# A helical minibinder for a Methylovulum N-acetyltransferase

The target is an N-acetyltransferase from Methylovulum, or possibly one domain of that protein. Its binding site runs from a hydrophobic loop, along a largely helical surface, to strands bearing histidine and glutamate side chains.

Target sequence: MQAITLRPETAADELLLRQIYAASRNEELASVPWTDAQKSAFLAMQFDLQRSHYRQHYPNADFLIVSQADKPIGRYYLHRGETDLLLIDIALLPPYRRQGIGSLLLYNLLAEAEEFNKPVQLHVEQFNPAQHLYLKLGFSVIEDKGVHRLMQWRPQASNP

Starting sequence of the 63-residue minibinder: MFSEEDIKELFKVLKLLLKYFSRYVHFLYMAGLSPEERKKEIKKDAKEMKEFLEAFIEQLEKR

Computed backbone of the complex, before any changes:
């Protein structure tokens, strides 16, 4: 696997970020009886809402671009709080999924959490298959709102 | 005036809109917004979704 690196997103990444968002949503829109133009307009509106929300309410989060061999392939959004780490979002373009890249990012996150003795939290949709990976890594569901679940991982270093 | 197929198509659109609306409301609660801030953001998303729904209904009426 070629080197995976992280860098802050910039304004120059806007087209990439829109592509990452649309790729993660295209299957959801596949059966919707809209034209391609209508689907694109809907996704653009929803992307703008999400980005505005993240910037307004997580202004100090790390909004990172994931690159493989200097080629941007995804985004990785992490809020490093005083008492916990919040994984806001992790998304890769389709060709780069299921190659261990997501797992590598998560292992590094959990290693950081272990070092600083902080829990890691994330929100995941009820039927998102990523839950299997989170459970395998040691996350547990700590709140279930039906459509969404709050999952948490706790470091073992807090154990005497 | 709406055929059985038109109703099925409208249902698919409504299900998508509900899914995205629920996702956005969840984001607002995660951020810990005040009730007033949540109301403002919910109205913004609902207005946009209304426009998509109205446009689709107009398409069905022309068929």
């Amino acid at each position: 696997m070629q080197a995976i690196t992280l860098r802050p997103e910039t304004a120059a990444d806007e087209l990439l970020l829109r592509q990452i968002y649309a790729a993660s949503r295209n299957e959801e829109l596949a059966s919707v009886p809209w034209t391609d133009a209508q689907k694109s307009a809907f996704l653009a509106m929803q992307f703008d809402l999400q980005r505005s929300h993240y910037r307004q309410h997580y202004p100090n989060a790390d909004f990172l671009i994931v690159s493989q061999a200097d080629k941007p392939i995804g985004r990785y959004y992490l809020h490093r709080g005083e008492t916990d780490l919040l994984l806001i979002d992790i998304a890769l373009l389709p060709p780069y999924r299921r190659q261990g890249i997501g797992s590598l990012l998560l292992y590094n996150l959990l290693a950081e959490a272990e070092e600083f003795n902080k829990p890691v939290q994330l929100h995941v949709e009820q039927f998102n298959p990523a839950q299997h990976l989170y459970l395998k890594l040691g996350f547990s569901v700590i709140e279930d709102k039906g459509v969404h679940r709050l999952m948490q991982w706790r470091p073992q270093a807090s154990n005497p | 005036m709406f055929s059985e197929e038109d109703i099925k198509e409208l249902f698919k659109v409504l299900k998508l809109l509900l899914k995205y609306f629920s996702r956005y409301v969840h984001f607002l609660y995660m951020a810990g917004l005040s009730p007033e801030e949540r109301k403002k953001e919910i109205k913004k998303d609902a207005k946009e979704m209304k426009e998509f729904l109205e446009a689709f209904i107009e398409q069905l009426e022309k068929r």

All structures and binding effects described here are computed, not measured in experiments.

The binder lays two helices across the site. Leu16 and Tyr20 of helix 1 and Phe52 of helix 2 gather around target Phe42, while binder Lys19 and Arg23 pair with target Glu28. The far end of helix 1 reaches target His53, His57, His123 and His148. Each candidate is made from the working design, the best so far, and compared with it.

## Helix 1 and the target's histidines

The first candidate carries Tyr29Glu, late in helix 1, and is predicted to boost binding. The tyrosine has no steady partner, whereas the glutamate forms a salt bridge with target Lys145. The gain plausibly comes from placing a negative charge within reach of a positive one at the rim of the site. Glu29 enters the working design.

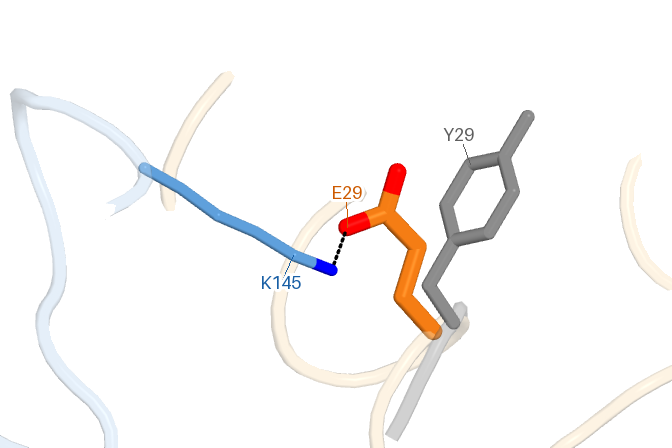
Tyr29Glu is shown with target Lys145, with the old side chain in gray, the new one in orange and the target in blue. The close-ups each come from a single predicted structure, whose polar contacts are dashed; the text follows the consensus of the predictions, so the two can differ.

Lys12Ile and Phe27Leu, toward opposite ends of helix 1, together score above the working design. Lys12 rests on target Pro33, and the isoleucine covers Val32 as well, a reasonable match between a branched hydrocarbon and a nonpolar loop. Leu27 keeps the phenylalanine's packing and backbone hydrogen bond with target His53 and adds contact with Tyr54. Either edit could supply the benefit, and both are carried forward.

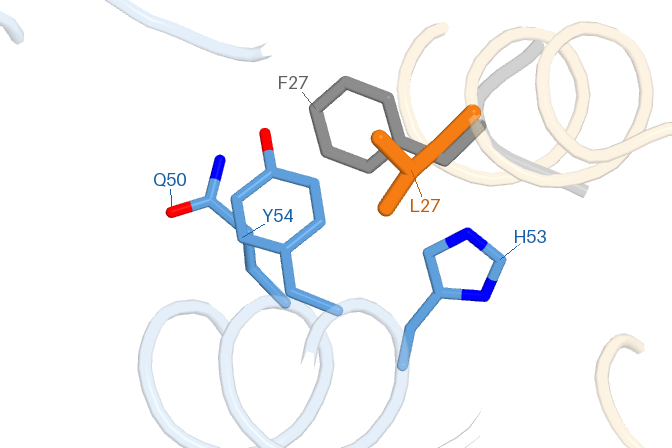
Phe27Leu is shown with target Gln50, His53 and Tyr54.

With Met30Gln near the end of helix 1 and Leu33Ala in the following loop, predicted binding is stronger. Glutamine lies against target His123 as methionine does, while alanine gives up most of leucine's contact with target His57. Binder His26 gains a hydrogen bond to target His148, although Glu29 loses its salt bridge and Leu27 its contact with target Tyr54. This mixed exchange offers no clear explanation for the improvement. Both edits join the working design.

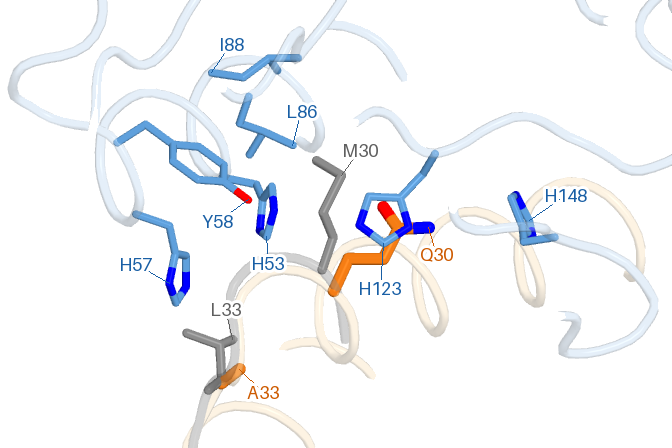
Met30Gln and Leu33Ala are shown with target residues including His57, His123 and His148.

## Polar edges and the central helical surface

Ala55Glu, in helix 2, leaves predicted binding about the same. The alanine makes no lasting contact, and the glutamate reaches target Gln38 with a hydrogen bond. Such a bond may do little more than replace those that both groups make with water. The working design keeps Ala55.

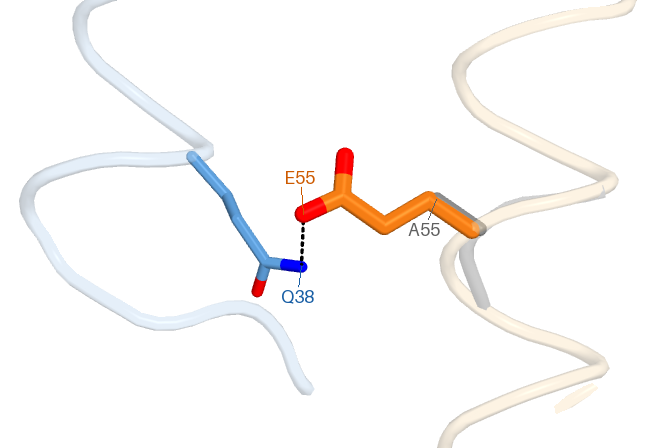
Ala55Glu is shown with target Gln38.

A candidate combining His26Asp and Ala31Val in helix 1 underperforms in silico. Asp26 retains the hydrogen bond to target His148 and also touches Val147. Val31 adds a backbone hydrogen bond to target His57 and contact with Tyr58. Elsewhere, binder Leu27 loses its backbone bond to target His53, and binder Asp45 parts from target Gln46 and Leu49. The local gains may come at the price of a shifted fit, and neither edit is kept.

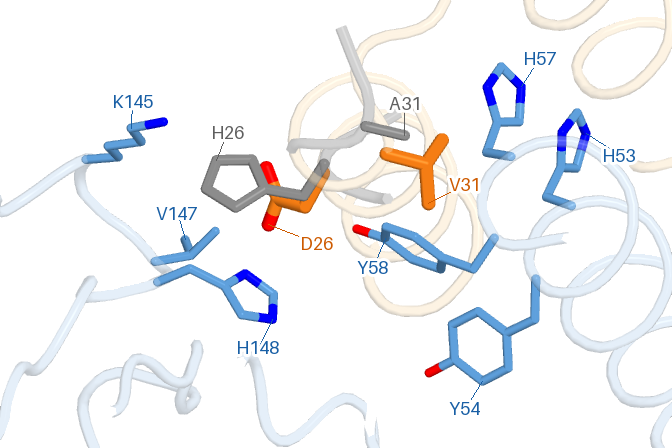
His26Asp and Ala31Val are shown with target residues including His57, Tyr58, Val147 and His148.

Lys19Gln in helix 1, paired with Met49Phe in helix 2, is predicted to destabilize the complex. The lysine lies along target Glu28 and forms a salt bridge with it, but the neutral glutamine hardly reaches it. Phe49 presses on target Gln46, which methionine only grazes, and binder Asp45 and His26 lose their hydrogen bonds to the target. The missing charge pair is a plausible cause, though the bulky ring could also contribute. Both edits are dropped.

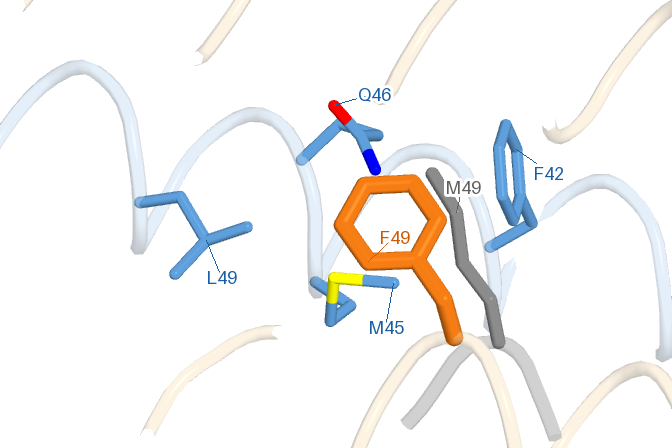
Met49Phe is shown with target Phe42, Met45, Gln46 and Leu49.

## The hydrophobic loop and the charged flanks

Ile12Ala and Gln30Met, both in helix 1, score far below the working design. Alanine is too short to cover target Val32 and Pro33 as isoleucine does. The restored methionine still meets target His123, while the hydrogen bond from binder His26 to target His148 disappears. Uncovering the loop is a likely cost, but this pair does not separate the two effects. Ile12 and Gln30 stay.

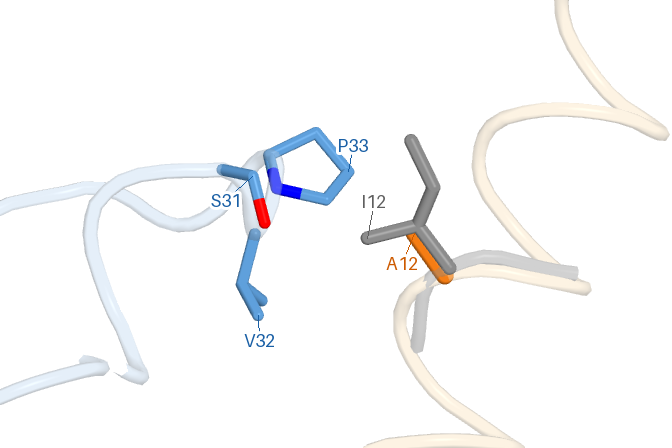
Ile12Ala is shown with target Ser31, Val32 and Pro33.

Ser22Lys in helix 1 and Lys40Arg in helix 2 make no appreciable difference to predicted binding. Neither serine nor lysine at position 22 engages the target. Lys40 likewise has no steady partner, and arginine merely brushes target Gln56. These positions appear to lie outside the effective interface, and the working design is unchanged.

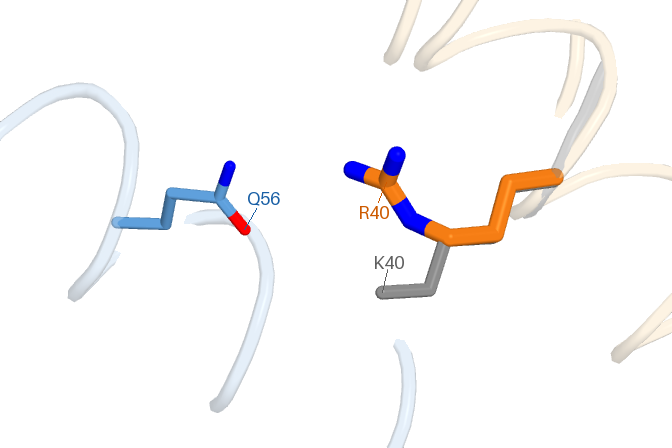
Lys40Arg is shown with target Gln56.

Glu37Gln and Glu48Gln remove two negative charges from helix 2, and the candidate scores about level with the working design. Glu37 hydrogen-bonds to target Gln56 and His57, which the glutamine scarcely touches, but binder Glu41 picks up a bond to His57 and may compensate. Gln48 preserves the glutamate's contact with target Met45 and extends to Leu49. Neither charge seems essential when a similar polar group replaces it. The edits are not adopted.

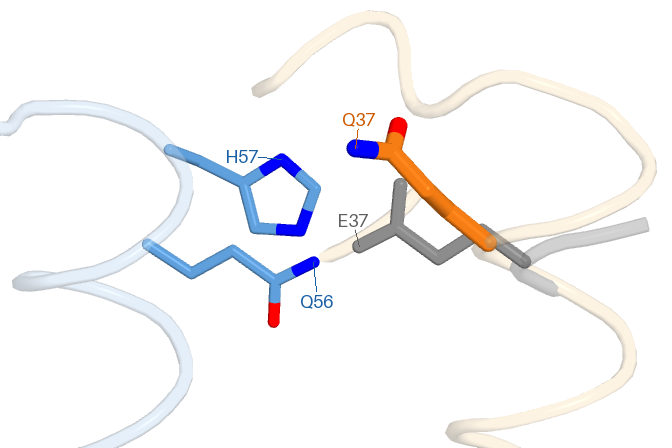
Glu37Gln is shown with target Gln56 and His57.

Arg23Glu in helix 1 and Phe56Trp in helix 2 are together predicted to diminish binding. Arg23 bridges target Glu28 and Glu125 while tolerating the nearby target Arg25. Glutamate reverses this arrangement, pairing with Arg25 but facing both acids, which probably suits the patch less well. Trp56 keeps the phenylalanine's contact with target Trp34 but loses Pro33, so it may share the cost. The working design retains Arg23 and Phe56.

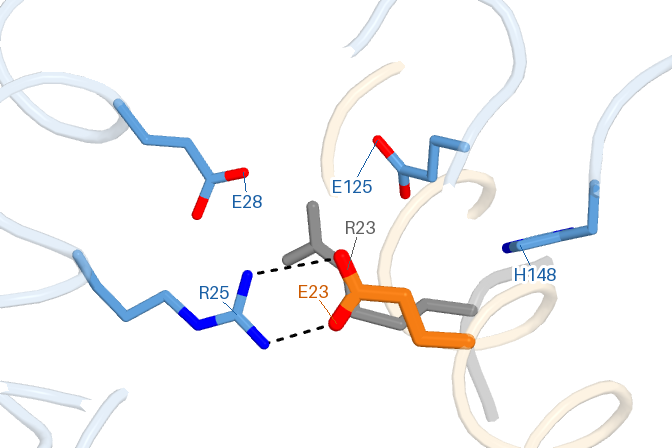
Arg23Glu is shown with target Arg25, Glu28, Glu125 and His148.

With Ile12Leu in helix 1 and Glu48Lys in helix 2, predicted binding is much weaker. Leucine leaves target Val32 and Pro33 and only skims Ser31. Although it is the same size as isoleucine, it branches farther from the backbone, so shape may matter here as well as hydrophobicity. Lys48 still lies against target Met45, but binder Asp45 loses its contacts with target Gln46 and Leu49, and an effect of the charge reversal cannot be excluded. Neither edit is carried forward.

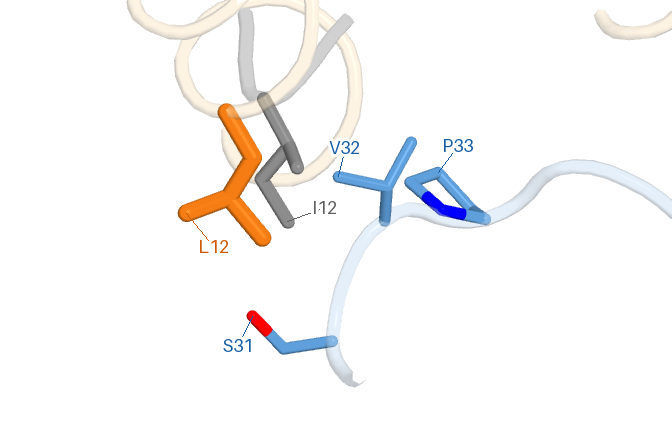
Ile12Leu is shown with target Ser31, Val32 and Pro33.

The single edit Glu37Leu, near the start of helix 2, greatly underperforms in silico. Leucine sits against target Gln56 and His57 but cannot make the glutamate's hydrogen bonds, and binder Tyr20 loses its packing against target Glu28. Because the Gln37 candidate also gives up those bonds without evident harm, their loss alone is an unlikely explanation. More probably, a hydrocarbon is a poor neighbor for these polar groups. Glu37 stays.

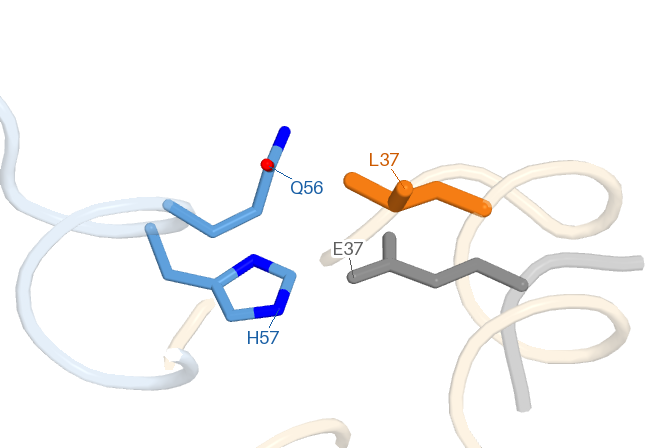
Glu37Leu is shown with target Gln56 and His57.

## Around target Leu49 and Trp34

Tyr24His and Leu27Met, in helix 1, perform much like the working design in silico. Histidine takes over the tyrosine's contact with target Leu49. Methionine preserves the leucine's packing and backbone hydrogen bond with target His53 and also reaches Gln50. The main interactions survive, which may explain the tolerance, and the edits are set aside.

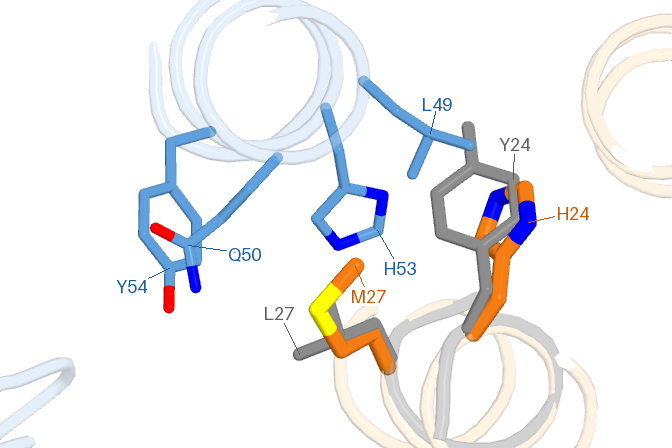
Tyr24His and Leu27Met are shown with target Leu49, Gln50, His53 and Tyr54.

Gln30Met in helix 1, now combined with Asp45Val in helix 2, has little effect on predicted binding. Met30 maintains contact with target His123, and Val45 with target Leu49. The hydrogen bonds from binder Asp45 to target Gln46 and from binder His26 to target His148 are both lost, so neither appears essential. The result also points toward Ile12Ala as the larger liability in the earlier pairing with Gln30Met. The working design remains as it is.

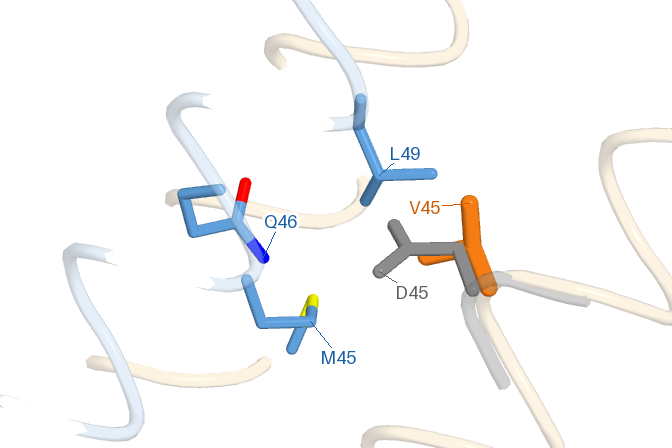
Asp45Val is shown with target Met45, Gln46 and Leu49.

A candidate with Phe52Trp and Phe56Ser, a turn apart in helix 2, scores on a par with the working design. Trp52 keeps the phenylalanine's contacts with target Trp34, Ala41, Phe42 and Met45 and adds Gln38. Ser56 exchanges packing against target Pro33 and Trp34 for a hydrogen bond to Trp34. Binder Ile12 loses contact with target Pro33, and binder Tyr20 also sheds some packing. Gains and losses may offset each other, and both phenylalanines are retained.

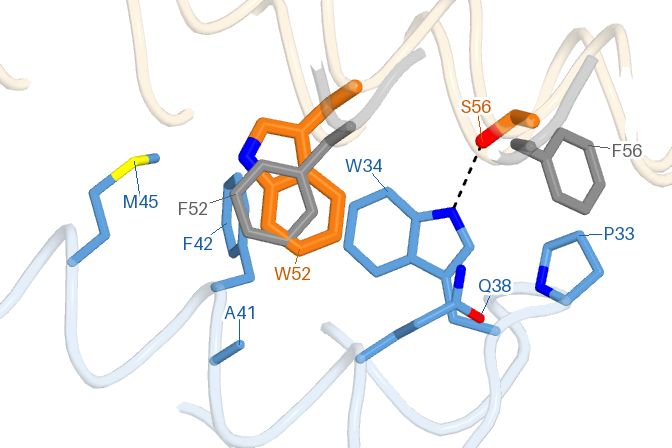
Phe52Trp and Phe56Ser are shown with target Pro33, Trp34, Gln38, Ala41, Phe42 and Met45.

Asp45Thr, in the middle of helix 2, is predicted neither to stabilize nor to destabilize the complex appreciably. Threonine lacks the aspartate's hydrogen bond to target Gln46 and makes only glancing contact with Leu49. As a lone edit, it is more direct evidence that these contacts contribute little. Asp45 is kept.

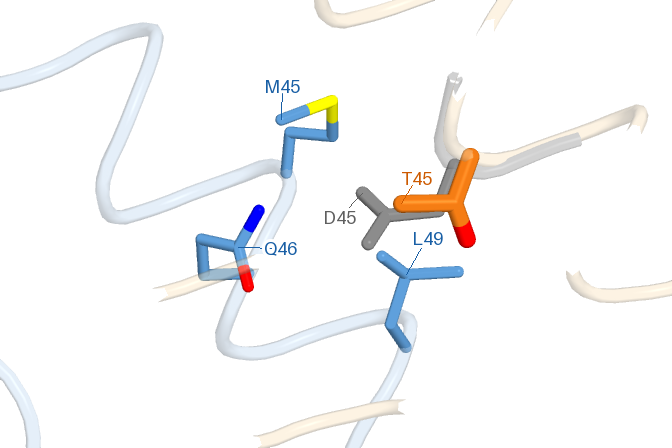
Asp45Thr is shown with target Met45, Gln46 and Leu49.

## The interface as a whole

The best design overall comes from the third candidate and carries Lys12Ile, Phe27Leu, Tyr29Glu, Met30Gln and Leu33Ala. It scores far above the starting design, and its interface is predicted with confidence.

Final sequence: MFSEEDIKELFIVLKLLLKYFSRYVHLLEQAGASPEERKKEIKKDAKEMKEFLEAFIEQLEKR

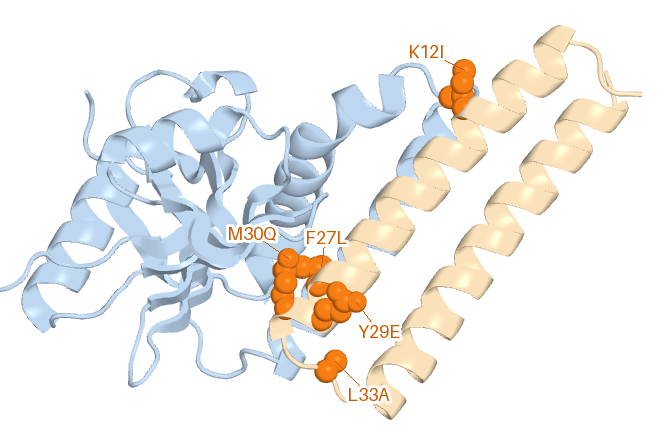
The final complex is shown with the target in pale blue, the binder in pale orange and the side chains that differ from the start as orange spheres.

The predictions favor a hydrophobic face over the target's Val32, Pro33, Trp34 and Phe42. Binder Val13, Leu16, Leu17 and Tyr20 supply much of it, although their roles rest on modelled contacts alone. An aromatic ring at position 52 and isoleucine at 12 extend this face, with Phe56 alongside. Candidates with alanine or leucine at 12 fare much worse, each in the company of a second edit.

Around that face, the predictions favor positive side chains at binder positions 19 and 23, opposite target Glu28 and, for 23, Glu125, though this evidence also comes from paired edits. Position 37 is best kept polar, and glutamate is preferred to tyrosine at 29. Near the target's histidines, the favored binder combination is His26, Leu27, Gln30, Ala31 and Ala33, while positions 22, 24, 40, 45 and 55 tolerate the replacements tried. The changes to avoid are those that uncover the hydrophobic loop, remove positive charge from the acidic patch, put leucine at 37, or combine aspartate at 26 with valine at 31.